Mutating a minibinder against ribosomal protein uL22

The target is bacterial large ribosomal subunit protein uL22.

Target sequence: MGQLRIKDKSQRDGYKPNQSIAILRYAHISPLKARLVLREIQGKDVGDALYLLAVIPKKAARIAEKVLKSVIANAEQKGLDLDRLYIKKAVADDGPILKKWIPRAHGRATMVRKRLSHITIVLEEKPEGKEEE

Starting binder sequence: HMSFEEVARESEEALREAARLAPLDTDFKYDYIALSRLLRKMKATGSLEDFEKAAEFLAFVQREIAEFEREMAQ

The predicted pose of the binder on its target:
């Protein structure tokens, strides 16, 4: 038996000293719909991301906006500089499937499958110094 | 249509209002972050695209402030 290696959590994505993470598990939006919105904010600074999510008229944007606000609050608690924060990672993972029966005509019911999402947003602080204009 | 100068002036006023209201409703903190960034880009580039984004979001923030003040007057 080899010795178990305990990895330093501070070196994982989202937990590095210059990073902040928020995860929303079991979001009521399909991973496909979530990914379409999340790809629009990938790589943007937090100000641009907040603007984009506010103007996109989709449920997935409202959900992503909540996650973004949460991860910004987490970054603020860590003392990160909000003016240098950008979206390092914005992903949706497949969650469980909810099965729901919807009543139909003639006494029938249809089963509907709704896959939930786990949404992760990671912010990273750009190095102090040159800003790209 | 608002001019560049009007958007800049009204954005500075909206930023002051959002900062003042942020302790009462944290959503104004996020409005401040986004609007301040959009305003800086508009001033730096002078492009139509950045102007339209700033003007659009300014209108959004102004509506949020008016809605908040209406609720507080109840």
């Amino acid at each position: 038996m080899g010795q178990l290696r305990i990895k330093d959590k501070s070196q994982r994505d989202g937990y590095k000293p210059n990073q902040s993470i928020a995860i929303l598990r079991y979001a009521h939006i399909s991973p496909l719909k979530a990914r379409l919105v999340l790809r629009e904010i990938q790589g943007k600074d937090v100000g641009d991301a907040l603007y984009l999510l506010a103007v996109i008229p989709k449920k997935a944007a409202r959900i992503a906006e909540k996650v973004l606000k949460s991860v910004i609050a987490n970054a603020e608690q860590k003392g990160l500089d909000l003016d240098r924060l950008y979206i390092k990672k914005a992903v949706a993972d497949d969650g469980p499937i909810l099965k729901k029966w919807i009543p139909r005509a003639h006494g029938r019911a249809t089963m509907v499958r709704k896959r939930l999402s786990h949404i992760t947003i990671v912010l990273e602080e750009k190095p102090e110094g040159k800003e790209e204009e | 249509h608002m001019s560049f100068e009007e958007v800049a002036r009204e954005s500075e006023e909206a930023l002051r209002e959002a900062a003042r209201l942020a302790p009462l409703d944290t959503d104004f903190k996020y409005d401040y972050i986004a609007l301040s960034r959009l305003l800086r880009k508009m001033k730096a580039t002078g492009s139509l695209e950045d102007f339209e984004k700033a003007a659009e979001f300014l209108a959004f923030v102004q509506r949020e402030i008016a809605e908040f003040e209406r609720e507080m007057a109840q």

All structures and binding effects here are computed estimates that await experimental testing.

1. Following Phe57→Met, the binder is predicted to bind the target more strongly. On the binder's third helix, Phe57 rests against target Tyr51, and methionine keeps that contact. Its flexible side chain may fit the tyrosine ring more comfortably, although the contacts alone do not explain the gain. This mutant becomes the parent.

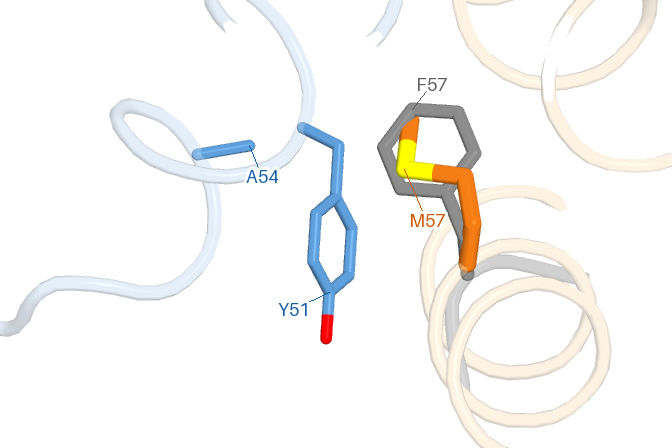
Phe57→Met beside target Tyr51 and Ala54, with the old side chain gray, the new one orange and target residues blue. Here and below, any dashes link polar atoms that lie close in one sampled model; the description keeps to bonds found in a majority of the models.

2. Combining Leu38→Phe, Arg40→Leu and Lys41→Ala is predicted to be very unfavorable for binding. On the parent's second helix, Leu38 touches target Tyr51, Arg40 forms a salt bridge with target Asp83, and Lys41 pairs with target Asp45 and Asp48. The mutant cannot be placed reliably on the target. Lost charge pairing or crowding by phenylalanine could be responsible. The parent is kept.

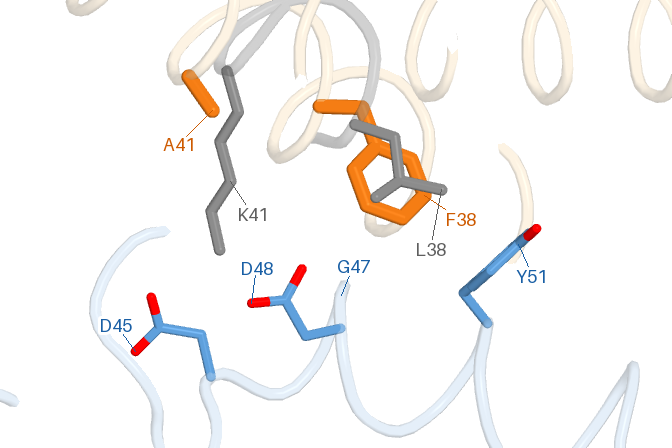
Leu38→Phe and Lys41→Ala with target Asp45, Gly47, Asp48 and Tyr51.

3. Carrying Lys29→Leu, Arg37→Leu and Glu56→Arg, the binder forms a modelled interaction far weaker than the parent's. Leu29 loses the salt bridge to target Glu76. Leu37 gives up the one to target Asp45 and lies against target Val46, Gly47 and Asp83, while Arg56 keeps a hydrogen bond to target Tyr51 but leaves target Val55. Despite some new contacts elsewhere, binder Tyr30 and Ile33 both come away from target Leu50. No single cause is isolated, and the mutations are dropped.

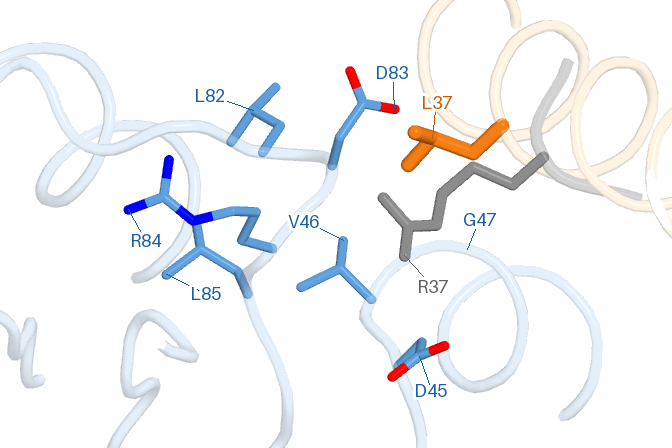
Arg37→Leu with target Asp45 to Gly47 and Leu82 to Leu85.

4. The Asp27→Tyr, Tyr30→Ala and Lys41→Leu mutant is predicted to be a much weaker binder than the parent. In the parent, Asp27 pairs with target Lys69, and Tyr30 nestles against target Leu50, Lys69 and Ile72 while hydrogen bonding to the Lys69 backbone. No dependable bound structure emerges. Removing that ring along with the charges at binder positions 27 and 41 plausibly strips away both packing and attraction. The parent stays.

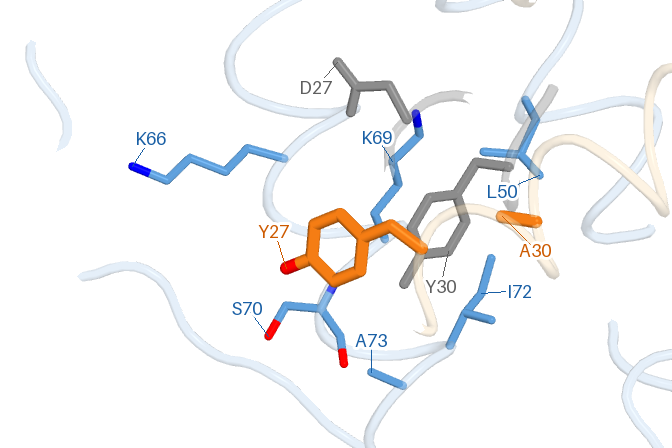
Tyr30→Ala and Asp27→Tyr with target residues including Leu50, Lys69 and Ile72.

5. Following Glu10→Arg, the binder is expected to bind about as strongly as before. This position is on the first helix, where neither side chain makes a lasting target contact. Binder Arg37 loses its hydrogen bond to the backbone of target Asp83, apparently at little cost. The mutation is not kept.

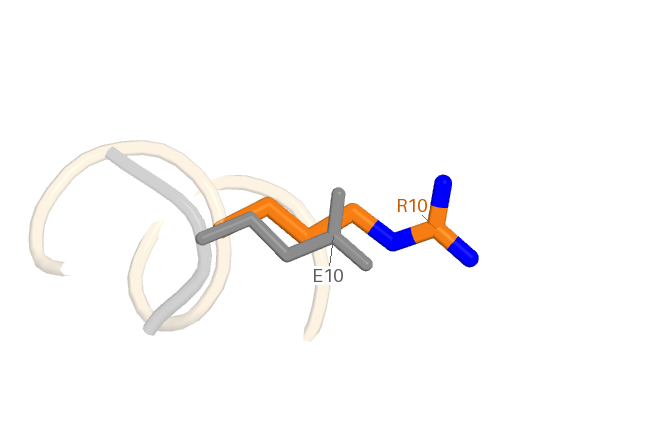
Glu10→Arg, with no target residue near enough to draw.

6. Together, Ala34→Ser, Lys53→Leu and Glu56→Val are computed to be highly unfavorable for binding. The parent's Ala34 grazes target Gly47, Leu50 and Tyr51, while its Lys53 and Glu56 both lie against Tyr51, the glutamate adding a hydrogen bond. The mutant's placement is uncertain. Valine cannot supply that bond, and serine brings a hydroxyl to a largely nonpolar spot, but any of the mutations could contribute. None is retained.

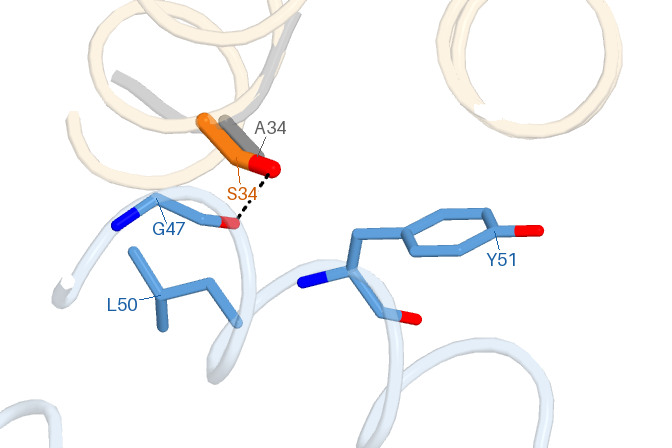
Ala34→Ser with target Gly47, Leu50 and Tyr51.

7. Carrying Tyr30→Arg, Lys41→Arg and Lys53→Ala, the binder has a far weaker predicted interaction than the parent. It finds no well-defined position on the target. Arginine may replace binder Tyr30 poorly, since it puts a positive charge by target Lys69 and the nonpolar Leu50 and Ile72. Binder position 41 keeps its charge but changes shape, and Ala53 lacks the long chain that meets target Tyr51. These effects cannot be separated, and the parent stands.

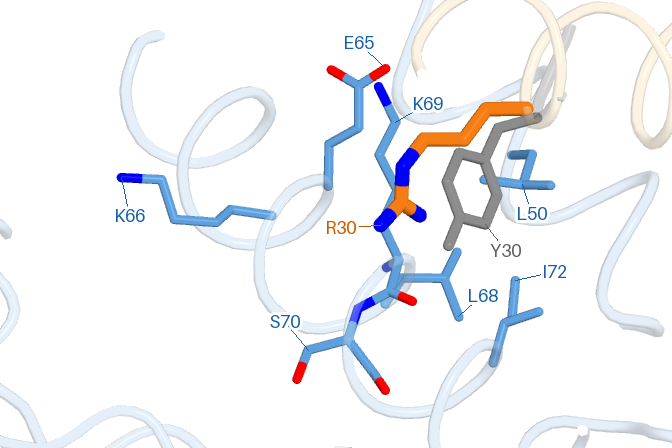
Tyr30→Arg, overlaid on the parent's pose, with target residues including Leu50, Lys69 and Ile72.

8. The Ala54→Val mutant is modelled as a weaker binder than the parent. Neither residue at this third-helix position steadily touches the target, so the contacts do not explain the loss. The parent is unchanged.

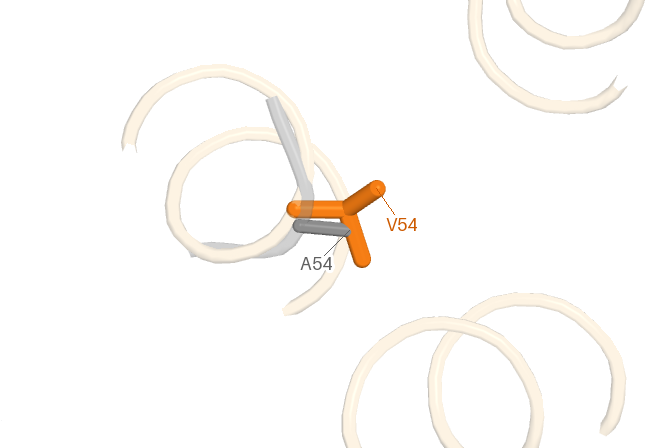
Binder Ala54→Val, with no target residue within drawing range.

9. Following Phe60→Val, predicted binding is weaker. The ring of binder Phe60 reaches from the third helix to target Ala54, whereas valine only brushes target Ala54 and Val55. Binder Arg37 also loses its packing against target Asp45, and Arg40 its salt bridge to target Asp83. The shorter side chain probably covers this nonpolar patch less well. Phe60 stays.

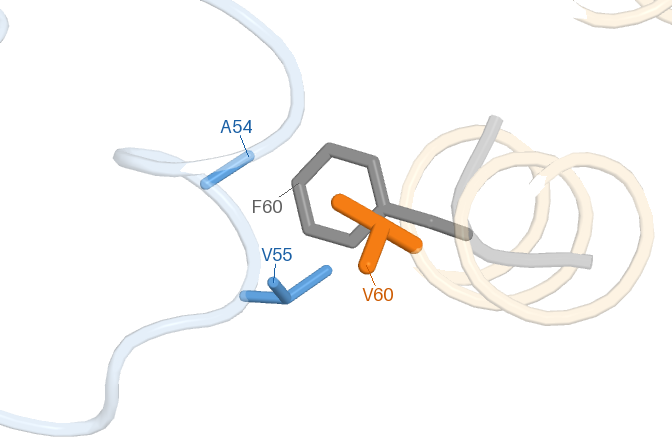
Phe60→Val with target Ala54 and Val55.

10. Asp27→Asn is predicted to be roughly neutral for binding. On the second helix, the salt bridge to target Lys69 becomes a hydrogen bond to the same residue, which suggests that an uncharged polar partner is enough here. The parent keeps Asp27.

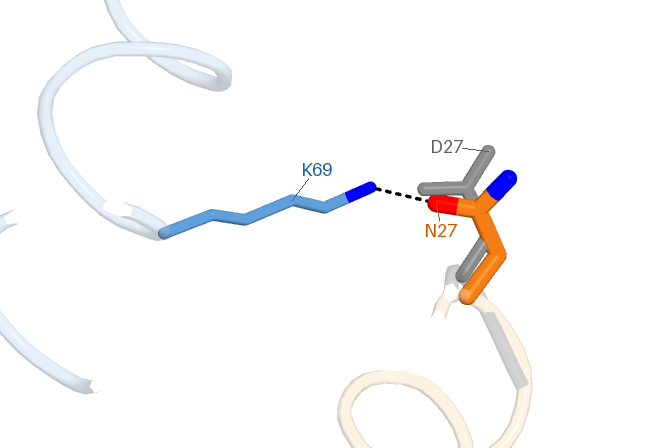
Asp27→Asn with target Lys69.

11. With Arg40→Pro, Ala44→Glu and Met57→Ser, the computed interaction is far weaker than the parent's. In the parent, Arg40 pairs with target Asp83, Ala44 has no stable target contact, and Met57 meets target Tyr51. The mutant yields no trustworthy complex. Proline may distort the second helix, glutamate may repel nearby target acids, and serine offers little surface to the tyrosine ring. All are discarded.

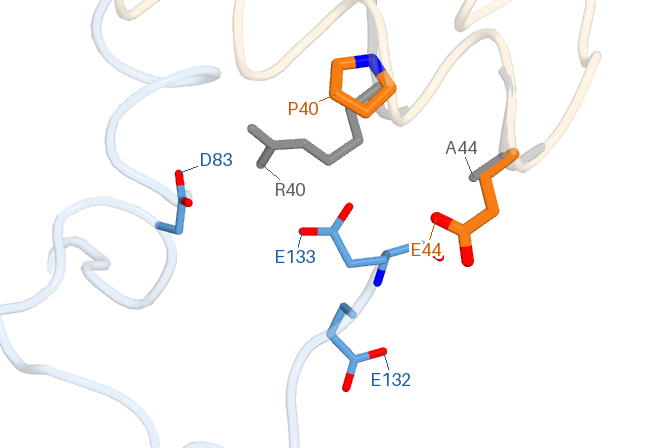
Arg40→Pro and Ala44→Glu, overlaid on the parent's pose, with target Asp83, Glu132 and Glu133.

12. The Ala34→Ser, Lys41→Leu and Glu56→Leu mutant is expected to be a much weaker binder than the parent. Its bound arrangement is unresolved. Leucine can reproduce neither the salt bridges from Lys41 to target Asp45 and Asp48 nor the hydrogen bond from Glu56 to target Tyr51. Serine near target Leu50 again arrives with other mutations, so its own effect is unknown. The parent remains.

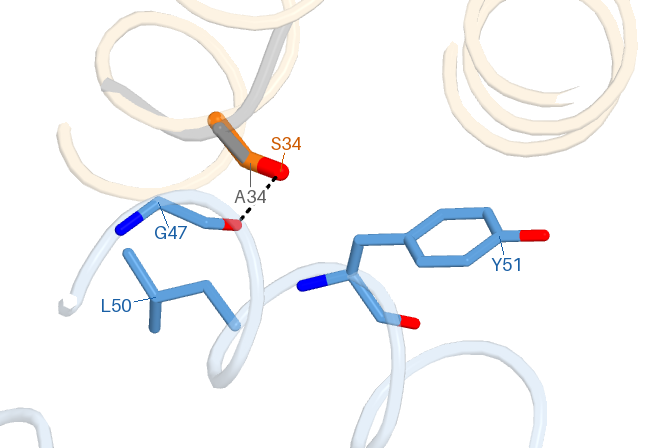
Ala34→Ser beside target Gly47, Leu50 and Tyr51.

13. Following Ala34→Thr alone, the binder is predicted to bind far more weakly. Alanine sits just within reach of target Gly47, Leu50 and Tyr51, and with threonine the binder has no reliable placement. The likely reason is that this close approach leaves little room for a branched side chain or a hydroxyl, which would also fit the serine-containing mutants. Ala34 is kept.

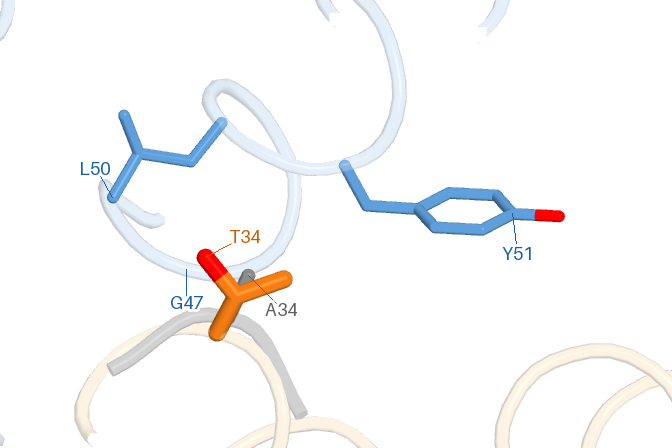
Ala34→Thr with target Gly47, Leu50 and Tyr51.

14. The combination of Lys29→Arg, Ile33→Ala and Arg40→Ala is very unfavorable for modelled binding. These second-helix residues of the parent meet target Glu76, Leu50 and Asp83, respectively, but the mutant's contacts cannot be assigned with confidence. Arginine preserves the charge at position 29, so lost nonpolar bulk at 33 is a plausible cause, though it is not tested alone. The parent stays.

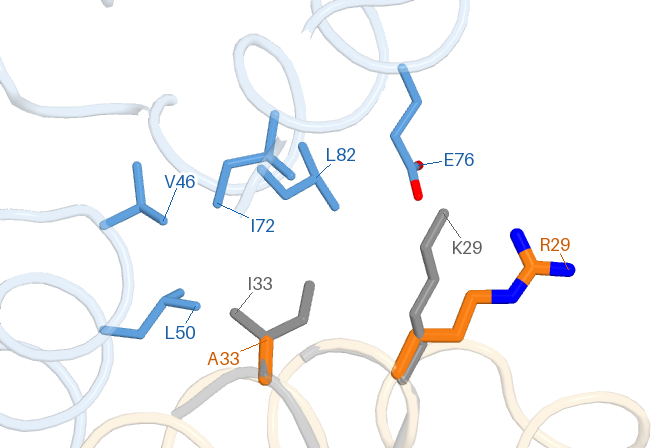
Ile33→Ala and Lys29→Arg, overlaid on the parent's pose, with target residues including Leu50, Glu76 and Leu82.

15. Carrying Arg40→Tyr, the binder forms a predicted interaction that about matches the parent's. Tyrosine gives up the salt bridge to target Asp83 and only skims target Glu132, while binder Arg37 loses its hydrogen bond to the Asp83 backbone. Those links therefore seem dispensable, and their loss is unlikely by itself to explain the earlier declines. Arg40 is retained.

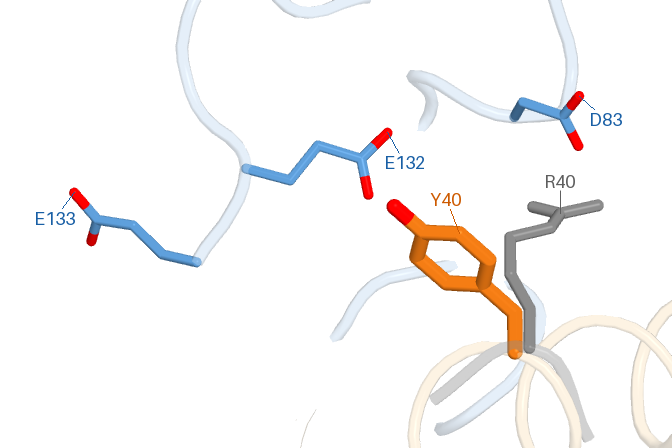
Arg40→Tyr with target Asp83, Glu132 and Glu133.

16. The Lys29→Met mutant is computed to be a far weaker binder than the parent. Lys29 forms a salt bridge with target Glu76, and with methionine no convincing complex appears. Because methionine is similar in length but uncharged, the result points to the charge pair as the important feature. Lys29 stays.

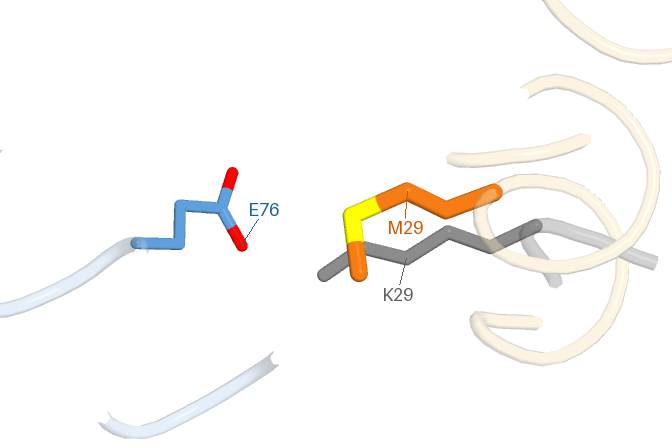
Lys29→Met with target Glu76.

17. Following Lys53→Ile, the binder is predicted to hold the target much more weakly. Isoleucine still touches target Tyr51, as lysine does, but nearby binder Glu56 loses contact with target Val55. That small shift hardly explains so large a drop. Lysine's flexibility, or its charge near the acidic target surface, may matter. The mutation is dropped.

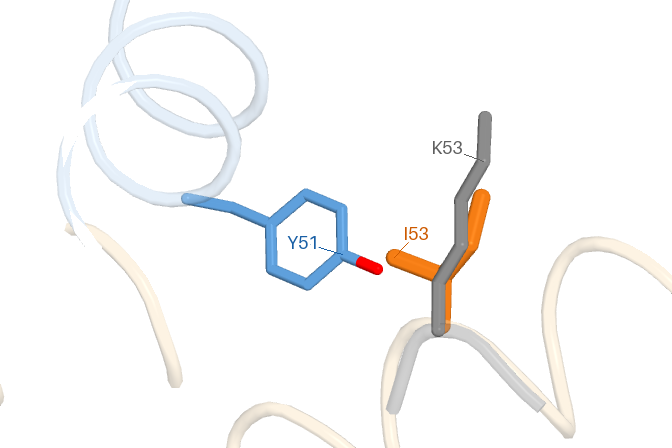
Lys53→Ile with target Tyr51.

18. Together, Thr26→Glu, Arg37→Met and Ala54→Val are predicted to be favorable for binding. Met37 gives up arginine's salt bridge to target Asp45 and hydrogen bond to the target Asp83 backbone, and lies along target Asp45, Val46 and Gly47. Binder Ile33 gains contact with target Leu82, and binder Lys53 gains a salt bridge to target Asp48. Binder positions 26 and 54 make no steady target contact before or after. Better nonpolar packing around methionine is a reasonable guess, but no mutation can be credited separately, and Ala54→Val alone is unfavorable in mutant 8. All three pass into the new parent.

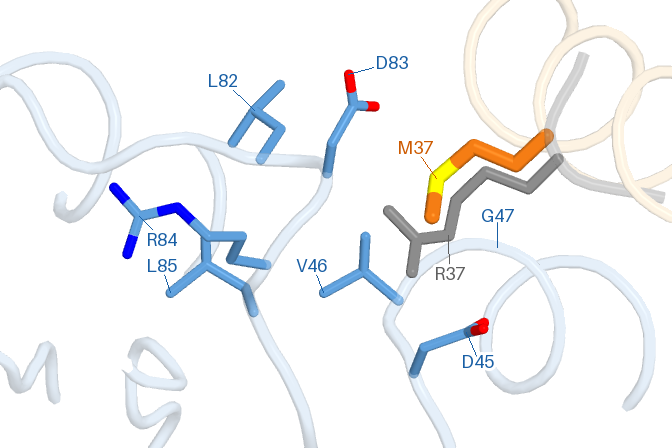
Arg37→Met with target Asp45 to Gly47 and Leu82 to Leu85.

19. Carrying Lys41→Pro, the binder forms a modelled interaction far weaker than that of the new parent. The salt bridges to target Asp45 and Asp48 disappear, and proline makes no lasting contact in their place. It may also disturb the second helix, so charge and backbone effects cannot be told apart. Lys41 is kept.

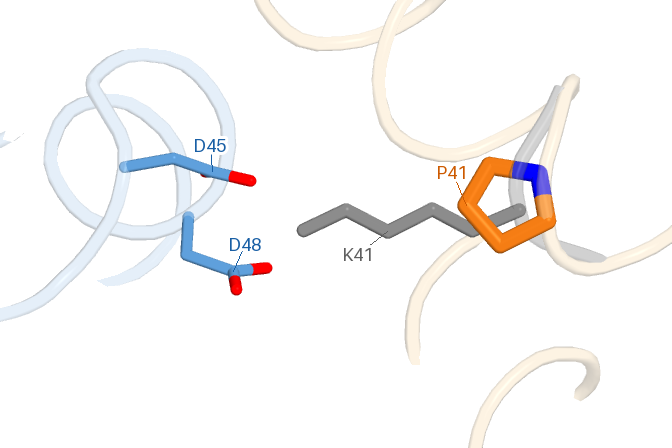
Lys41→Pro with target Asp45 and Asp48.

The best design is mutant 18, which carries Thr26→Glu, Arg37→Met, Ala54→Val and Phe57→Met. It is predicted to bind far better than the starting binder, and its interface is modelled with confidence.

Final binder sequence: HMSFEEVARESEEALREAARLAPLDEDFKYDYIALSMLLRKMKATGSLEDFEKVAEMLAFVQREIAEFEREMAQ

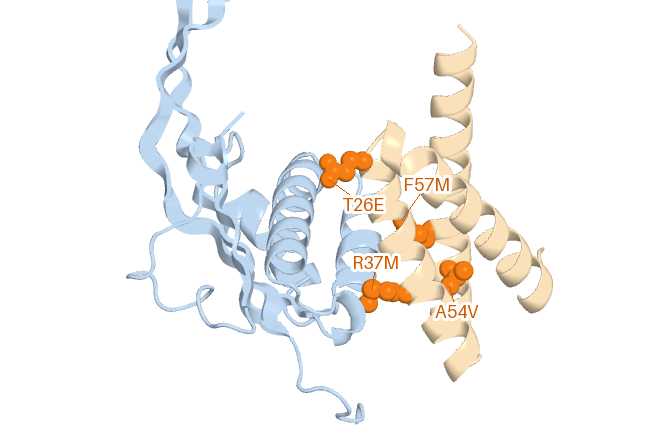
The final complex, with the target pale blue, the binder pale orange and side chains that differ from the start as orange spheres.

The predictions favor a binder whose second and third helices cover target Leu50 and Tyr51. Around Leu50, the preferred binder has an aromatic Tyr30, a nonpolar Ile33 and a small Ala34. Around Tyr51, it has Leu38, a long Lys53, a hydrogen-bonding Glu56 and methionine rather than phenylalanine at 57. Bulky Phe60 covers target Ala54, and Met37, favored as part of a combination, lies along target Val46 and Gly47.

Flanking this patch, the predictions favor positive charges on the binder: Lys29 facing target Glu76, Lys41 facing target Asp45 and Asp48, and Lys53 also reaching Asp48. Binder positions 10, 27 and 40 are more forgiving, accepting arginine, asparagine and tyrosine, respectively. The predictions argue against removing the charge at binder position 29, enlarging Ala34, putting proline at 41 or isoleucine at 53, and shrinking Phe60. Replacing Tyr30 or trimming Ile33 also looks risky, although that evidence comes only from combined mutations.